User: What surface does this nanobody cover on the Xcc1710-like domain-containing protein from Burkholderia?

Target: MHHSGSPAGAAPTGTARGRRRAHPSPWRPARRPGPLRPGAGQNGATGPTDTADNDLKLHQDPSEALNTVTGYGPDYVDINLARHEHSVIVLPAAPVMAWPVDAFEALEARHFELLLDPSPEVVIFGSGARLRFPHPRLTAALAARRIGVETMDFQAACRTYNILMGEGRKVAAALLIERPAA

Starting binder: DVQLVESGGGLVHPGGSLRLSCAASGRNLRDLIMGWFRQAPGKDREFVAAIIWATENKYYADSVQGRFTISRDNDKNSVYLQMNSLKPEDTAVYYCAARDLLGSSLGRGGFAYWGRGTQVTVSS

Reply: It covers the target's stretch from Leu56 to Tyr72, along with Trp27, Asn80, Leu81 and a helix bearing Cys158, Arg159 and Met165. The binder's CDR2 and neighboring framework follow the start of that stretch, and CDR3 lies along its end. Numbering is sequential along each chain, not by an antibody scheme. The structures and the effect of every replacement are computed, not measured.

User: What happens with binder leucine 102 to isoleucine and serine 105 to aspartate?

Reply: Computed binding is about the same, so the start remains the working design. Leu102 rests against target Val69, Thr70, Tyr72, Cys158 and Arg159, while isoleucine keeps only Tyr72 and Arg159. Asp105 loses a backbone hydrogen bond with target Tyr72. New backbone bonds from binder Phe111 to target Arg28 and Ala30 may compensate.

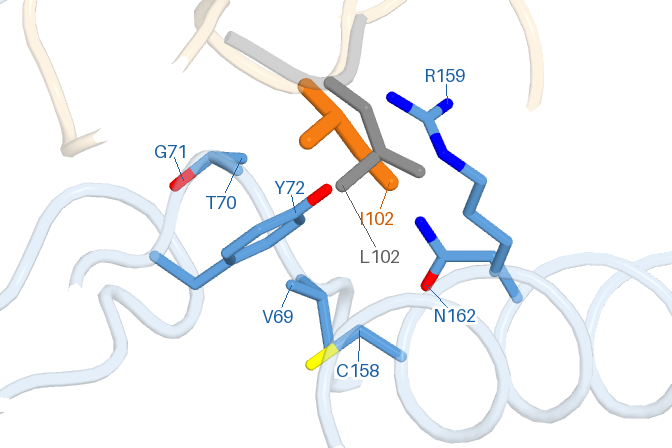
Leucine 102 to isoleucine near target Val69, Tyr72 and Arg159, with the old side chain gray, the new one orange and target residues blue. The close-ups each come from a single predicted structure, whose polar contacts are dashed; some don't hold up in repeat predictions, and the text doesn't count them.

User: And leucine 101 to phenylalanine with glycine 107 to aspartate?

Reply: This mutant underperforms badly in silico and is dropped. Leu101 ordinarily sits against target Thr68, and Gly107 grazes target Gly47 and Pro48. With no reliable placement for the mutant, crowding by either larger side chain is only a guess.

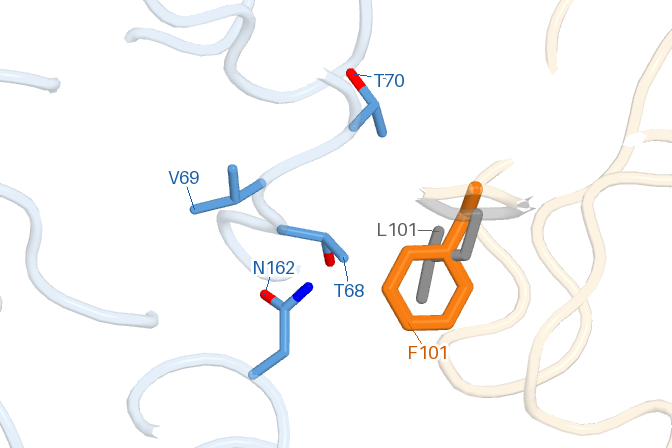
Leucine 101 to phenylalanine, overlaid on the earlier pose near target Thr68, Val69 and Thr70.

User: How about leucine 102 to valine and arginine 108 to asparagine?

Reply: Computed binding goes down, and neither is kept. The shorter valine holds target Val69 and Tyr72 but no longer reaches Thr70, Cys158 or Arg159. Asn108 only brushes target Asp55 and Leu56, where arginine has no stable partner.

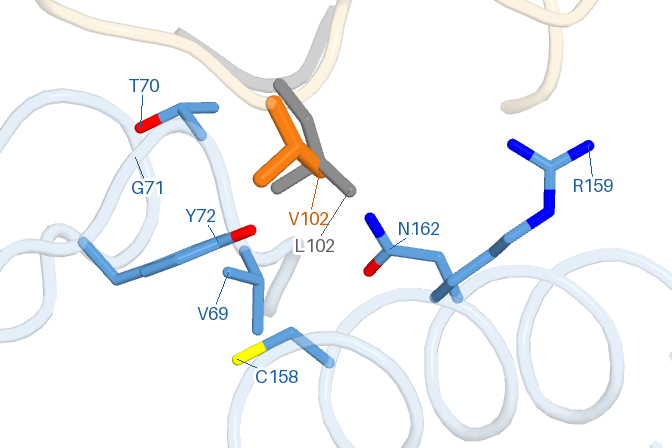
Leucine 102 to valine near target Val69, Tyr72 and Cys158.

User: What about isoleucine 33 to phenylalanine with glycine 107 to tyrosine?

Reply: It is a much poorer predicted binder, so the working design stands. Ile33, in CDR1, normally touches target Thr70, and Gly107 lies by the Gly47 loop. The rings may be too bulky, but no dependable complex emerges to show it.

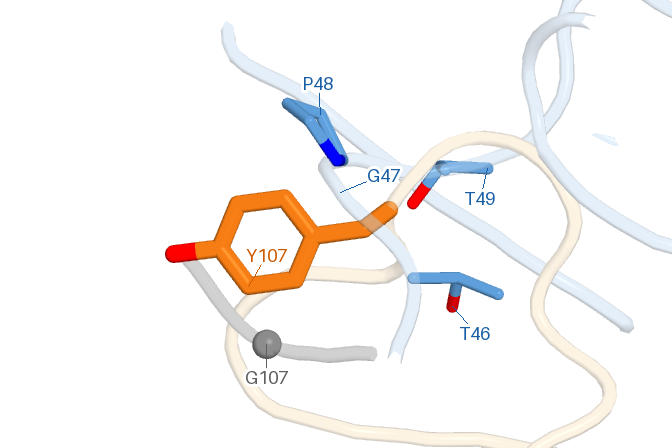
Glycine 107 to tyrosine, overlaid on the earlier pose near target Gly47 and Pro48.

User: What do glycine 103 to alanine, serine 105 to alanine and glycine 107 to serine do?

Reply: The predicted effect is positive, and all three enter the working design. Ala103 retains the backbone bonds with target Thr70 and Tyr72. Ala105 keeps its bond with Tyr72 and adds packing against target Tyr76, while Ser107 has no lasting contact. Losing two flexible glycines may steady CDR3, though no single replacement can be credited.

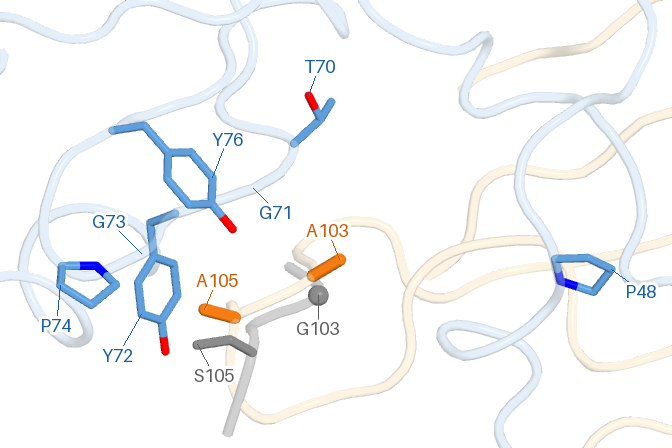
Serine 105 to alanine and glycine 103 to alanine near target Thr70, Tyr72 and Tyr76.

User: And leucine 106 to lysine with glycine 109 to leucine?

Reply: This mutant outperforms in silico and becomes the working design. Neither old residue has a consistent partner. In a different pose, Lys106 lies against target Thr49 and Thr51, and its backbone bonds to Pro48, Asn54 and Arg83. Leu109 meets target Asp53, Leu58 and Leu81. The gain plausibly comes from engaging more of CDR3.

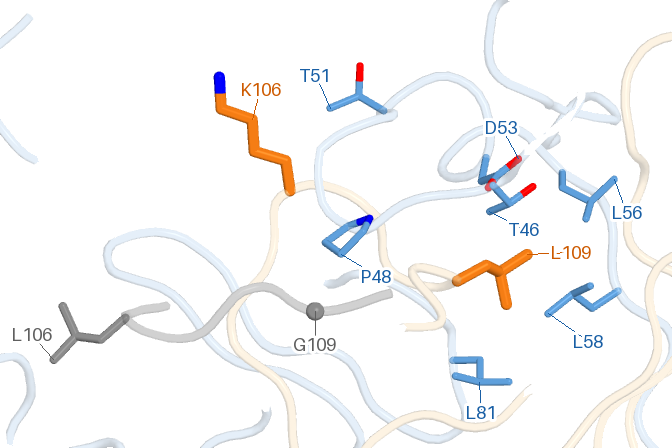
Leucine 106 to lysine and glycine 109 to leucine near target Pro48, Asp53 and Leu81, with the old binder overlaid on the new pose.

User: How does arginine 99 to glutamine with leucine 101 to tyrosine fare?

Reply: Computed binding falls sharply, and both are discarded. Arg99 normally donates a hydrogen bond to the backbone of target Thr70, and Leu101 contacts Thr68. Glutamine may be too short or tyrosine too large, but the mutant's pose is too uncertain to tell.

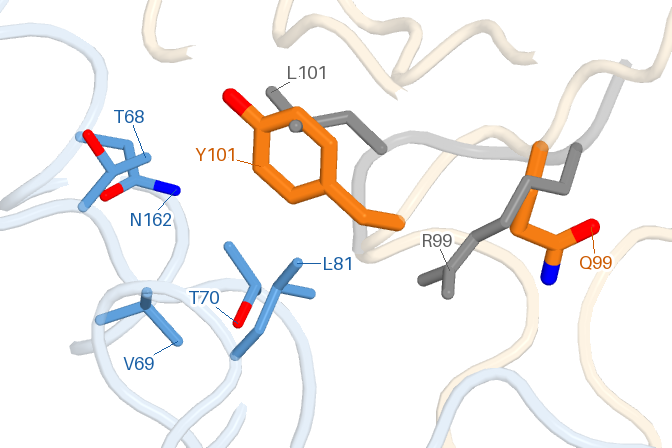
Leucine 101 to tyrosine and arginine 99 to glutamine near target Thr68 and Thr70.

User: What about tyrosine 59 to leucine and arginine 108 to lysine?

Reply: The mutant is a better predicted binder, and both carry forward. Leu59 keeps packing against target Leu58 and Gln60 but gives up Asn80, Leu81 and a hydrogen bond to Gln60. Lys108 keeps arginine's bonds to the backbone of target Asn54 and Leu56, loses those to Asp53 and Leu81, and adds packing on Arg83. As the binder shifts, its Ile33 reaches target Leu81, and its Ile52 and Asn57 reach Asn80, which may outweigh the losses.

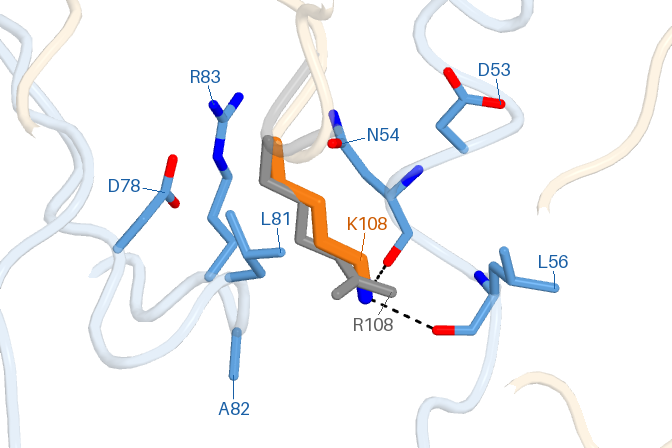
Arginine 108 to lysine near target Asn54, Leu56 and Arg83, with the old binder overlaid on the new pose.

User: And aspartate 100 to tryptophan with alanine 103 to tyrosine?

Reply: The predicted effect is strongly negative, so neither stays. Position 100 has no regular partner either way. Tyr103 keeps the backbone bond with target Thr70 but loses the one with Tyr72, suggesting that a large ring disturbs pairing along this strand.

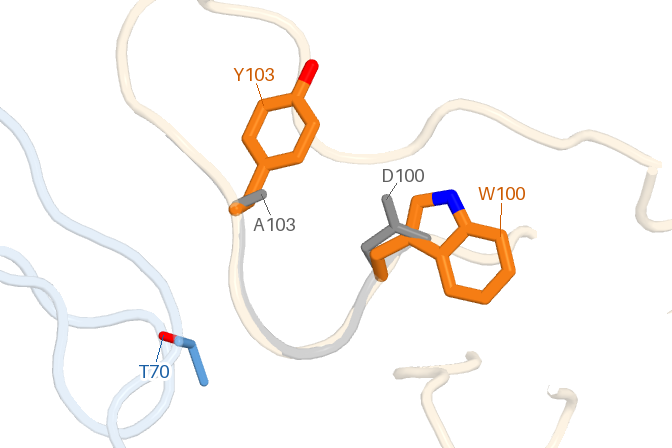
Alanine 103 to tyrosine and aspartate 100 to tryptophan with target Thr70, the old binder overlaid on the new pose.

User: What follows from asparagine 57 to lysine and lysine 108 to threonine?

Reply: This mutant underperforms in silico and is set aside. Lys57 trades hydrogen bonds to target Leu66 and Asn80 for bonds to Gln60 and Asp61. Thr108 touches only target Asp78, probably lacking the reach to bond to the backbone of Asn54 and Leu56.

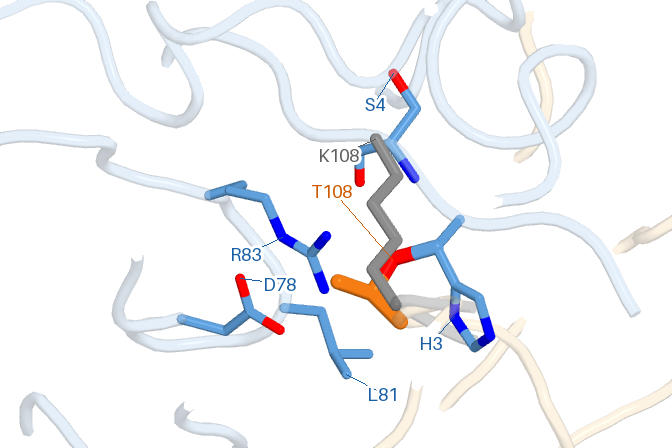
Lysine 108 to threonine near target Asp78, Leu81 and Arg83, with the old binder overlaid on the new pose.

User: How about leucine 59 to tyrosine with lysine 108 to valine?

Reply: Computed binding goes down, leaving the working design as it is. Tyr59 regains target Asn80 and Leu81, while binder Ile52 and Ile33 lose their respective contacts with them. Val108 nestles among target Asn54, Asp78, Leu81 and Arg83, but its side chain cannot donate lysine's hydrogen bonds. Either replacement could be responsible.

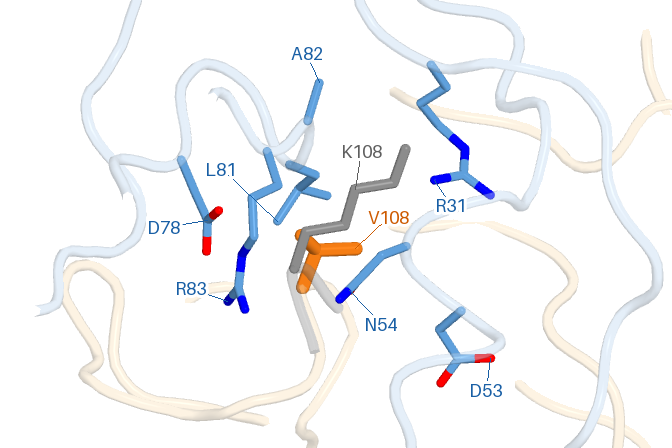
Lysine 108 to valine near target Asn54, Asp78, Leu81 and Arg83.

User: And glutamate 56 to lysine with tyrosine 113 to aspartate?

Reply: The predicted effect is neutral, and neither is adopted. Neither old residue holds the target. Lys56 just skims target Glu64, and Asp113 finds no partner, so both positions seem peripheral.

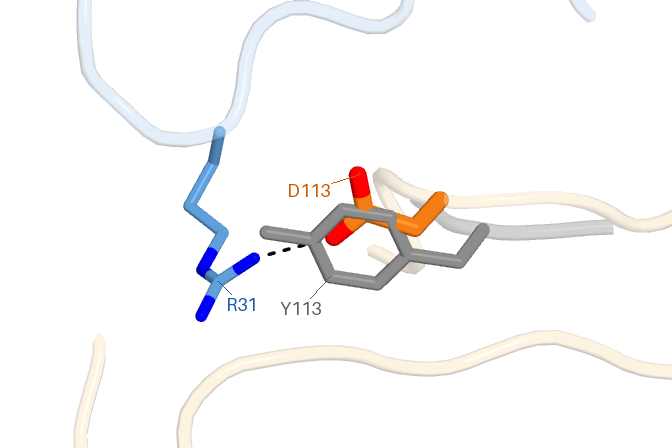
Tyrosine 113 to aspartate with target Arg31.

User: What about leucine 102 to phenylalanine and serine 107 to threonine?

Reply: It is a far poorer predicted binder and is not kept. Thr107 preserves the hydrogen bond that serine now makes to target Asp53. Phe102 holds target Val69, Tyr72, Cys158 and Arg159 but loses Thr70 and Gly71. Its neighbors in the binder loosen too, Leu101 from Thr68 and Ala103 from Tyr72, as if the ring pries the loop off the strand.

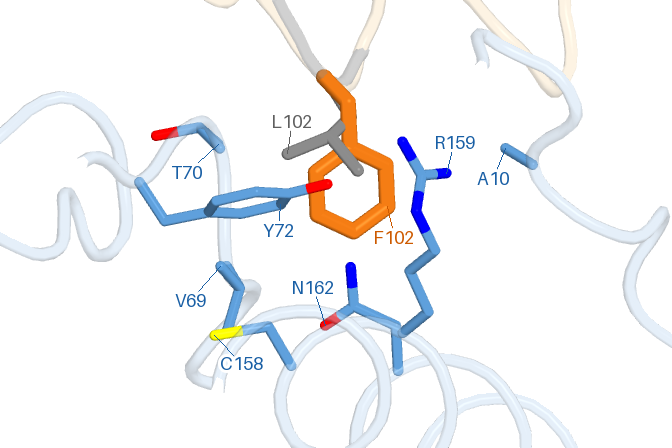
Leucine 102 to phenylalanine near target Val69, Tyr72 and Arg159, with the old binder overlaid on the new pose.

User: What happens with leucine 101 to arginine and leucine 109 to proline?

Reply: Computed binding drops steeply, so both leucines stay. Arg101 still lies against target Thr68, but Pro109 loses leucine's contact with Asp53, and the bonding of binder Ser104 and Ala105 rearranges. Proline's rigid backbone may reshape the loop, though arginine's charge could also matter.

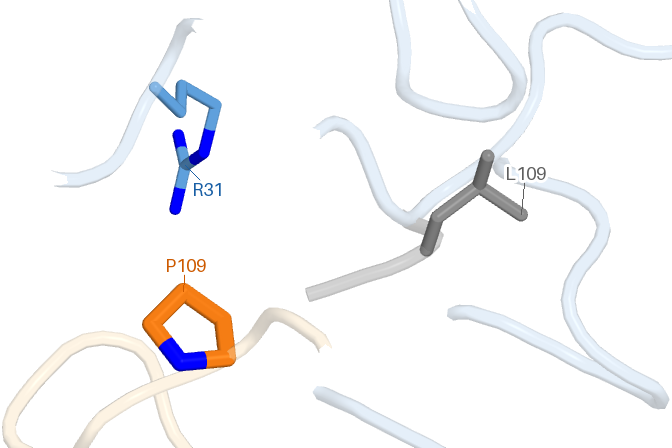
Leucine 109 to proline with target Arg31, the old binder overlaid on the new pose.

User: And lysine 58 to arginine with arginine 99 to methionine?

Reply: The mutant underperforms by a wide margin in silico and is dropped. No trustworthy pose is available. Lys58 pairs with target Asp61 through its backbone, which arginine could also do. Methionine cannot supply Arg99's hydrogen bond to target Thr70, making it the likelier cause.

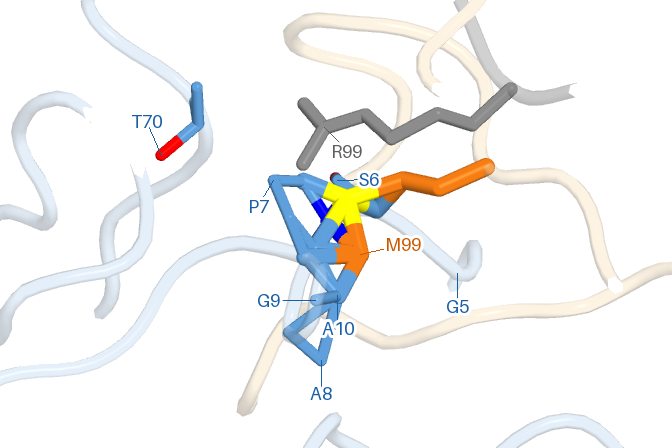
Arginine 99 to methionine near target Thr70 and residues Gly5 to Ala10.

User: How does arginine 99 to phenylalanine with leucine 101 to valine do?

Reply: The predicted effect is heavily negative, and the working design is unchanged. Phenylalanine has no donor for target Thr70, and valine has less reach toward Thr68. These remain chemical inferences, because the mutant cannot be placed with confidence.

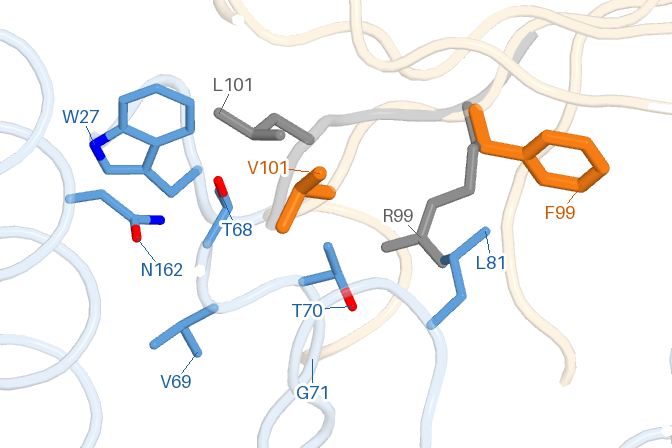
Leucine 101 to valine and arginine 99 to phenylalanine, overlaid on the earlier pose near target Thr68 and Thr70.

User: What about leucine 101 to asparagine and leucine 109 to tyrosine?

Reply: Computed binding goes down a long way, and neither is retained. Polar Asn101 only grazes target Thr68, Val69 and Thr70, where leucine sits snugly against Thr68. Tyr109 loses target Asp53, and binder Ser104 and Ala105 lose bonds to target Tyr72 and Arg83. CDR3 appears to loosen along its length.

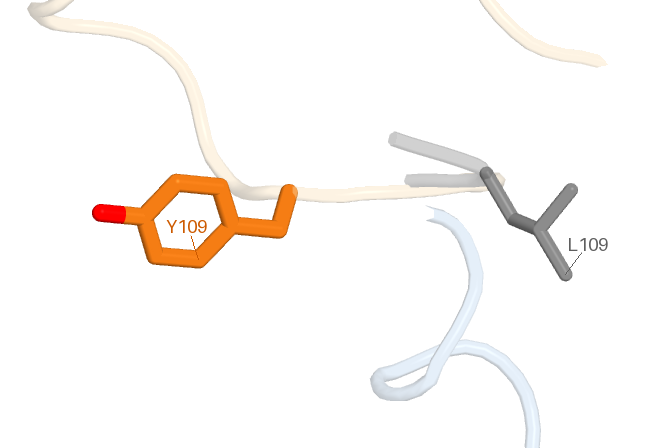
Leucine 109 to tyrosine, with the old binder overlaid on the new pose and no target residue close enough to draw.

User: Which design is best overall?

Reply: The working design with Leu59, Ala103, Ala105, Lys106, Ser107, Lys108 and Leu109. It is a far better predicted binder than the start, with a confidently modelled interface.

Final binder: DVQLVESGGGLVHPGGSLRLSCAASGRNLRDLIMGWFRQAPGKDREFVAAIIWATENKLYADSVQGRFTISRDNDKNSVYLQMNSLKPEDTAVYYCAARDLLASAKSKLGFAYWGRGTQVTVSS

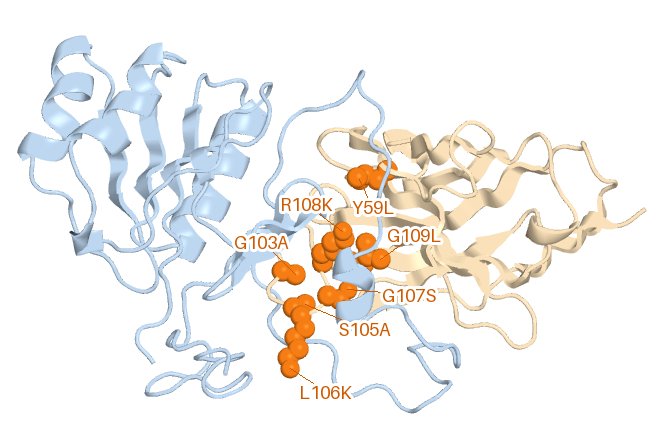
The whole final complex, with the target pale blue, the binder pale orange and side chains that differ from the start as orange spheres.

User: What does this target want from a binder?

Reply: The predictions favor a CDR3 that follows the target's Thr68 to Tyr72 stretch and continues to Asp53, Asn54 and Arg83. Binder Arg99 donates to the backbone of Thr70, Leu101 covers Thr68, and Leu102 fits between the strand and the Cys158 helix. Small residues suit 103, 105 and 107, while lysine at 106, a long hydrogen-bond donor at 108 and leucine at 109 suit the surface around Asp53 and Asn54. Alongside, binder Asn57 bonds to target Leu66 and Asn80, and Leu59 packs on Leu58 and Gln60 between backbone bonds from binder positions 58 and 60.

Since replacements always come in groups, the cautions are inferences. The predictions argue against replacing binder Arg99 or Leu101, against aromatic rings at 102, 103, 107 or 109, against proline at 109, and against shortening the side chains at 102 and 108.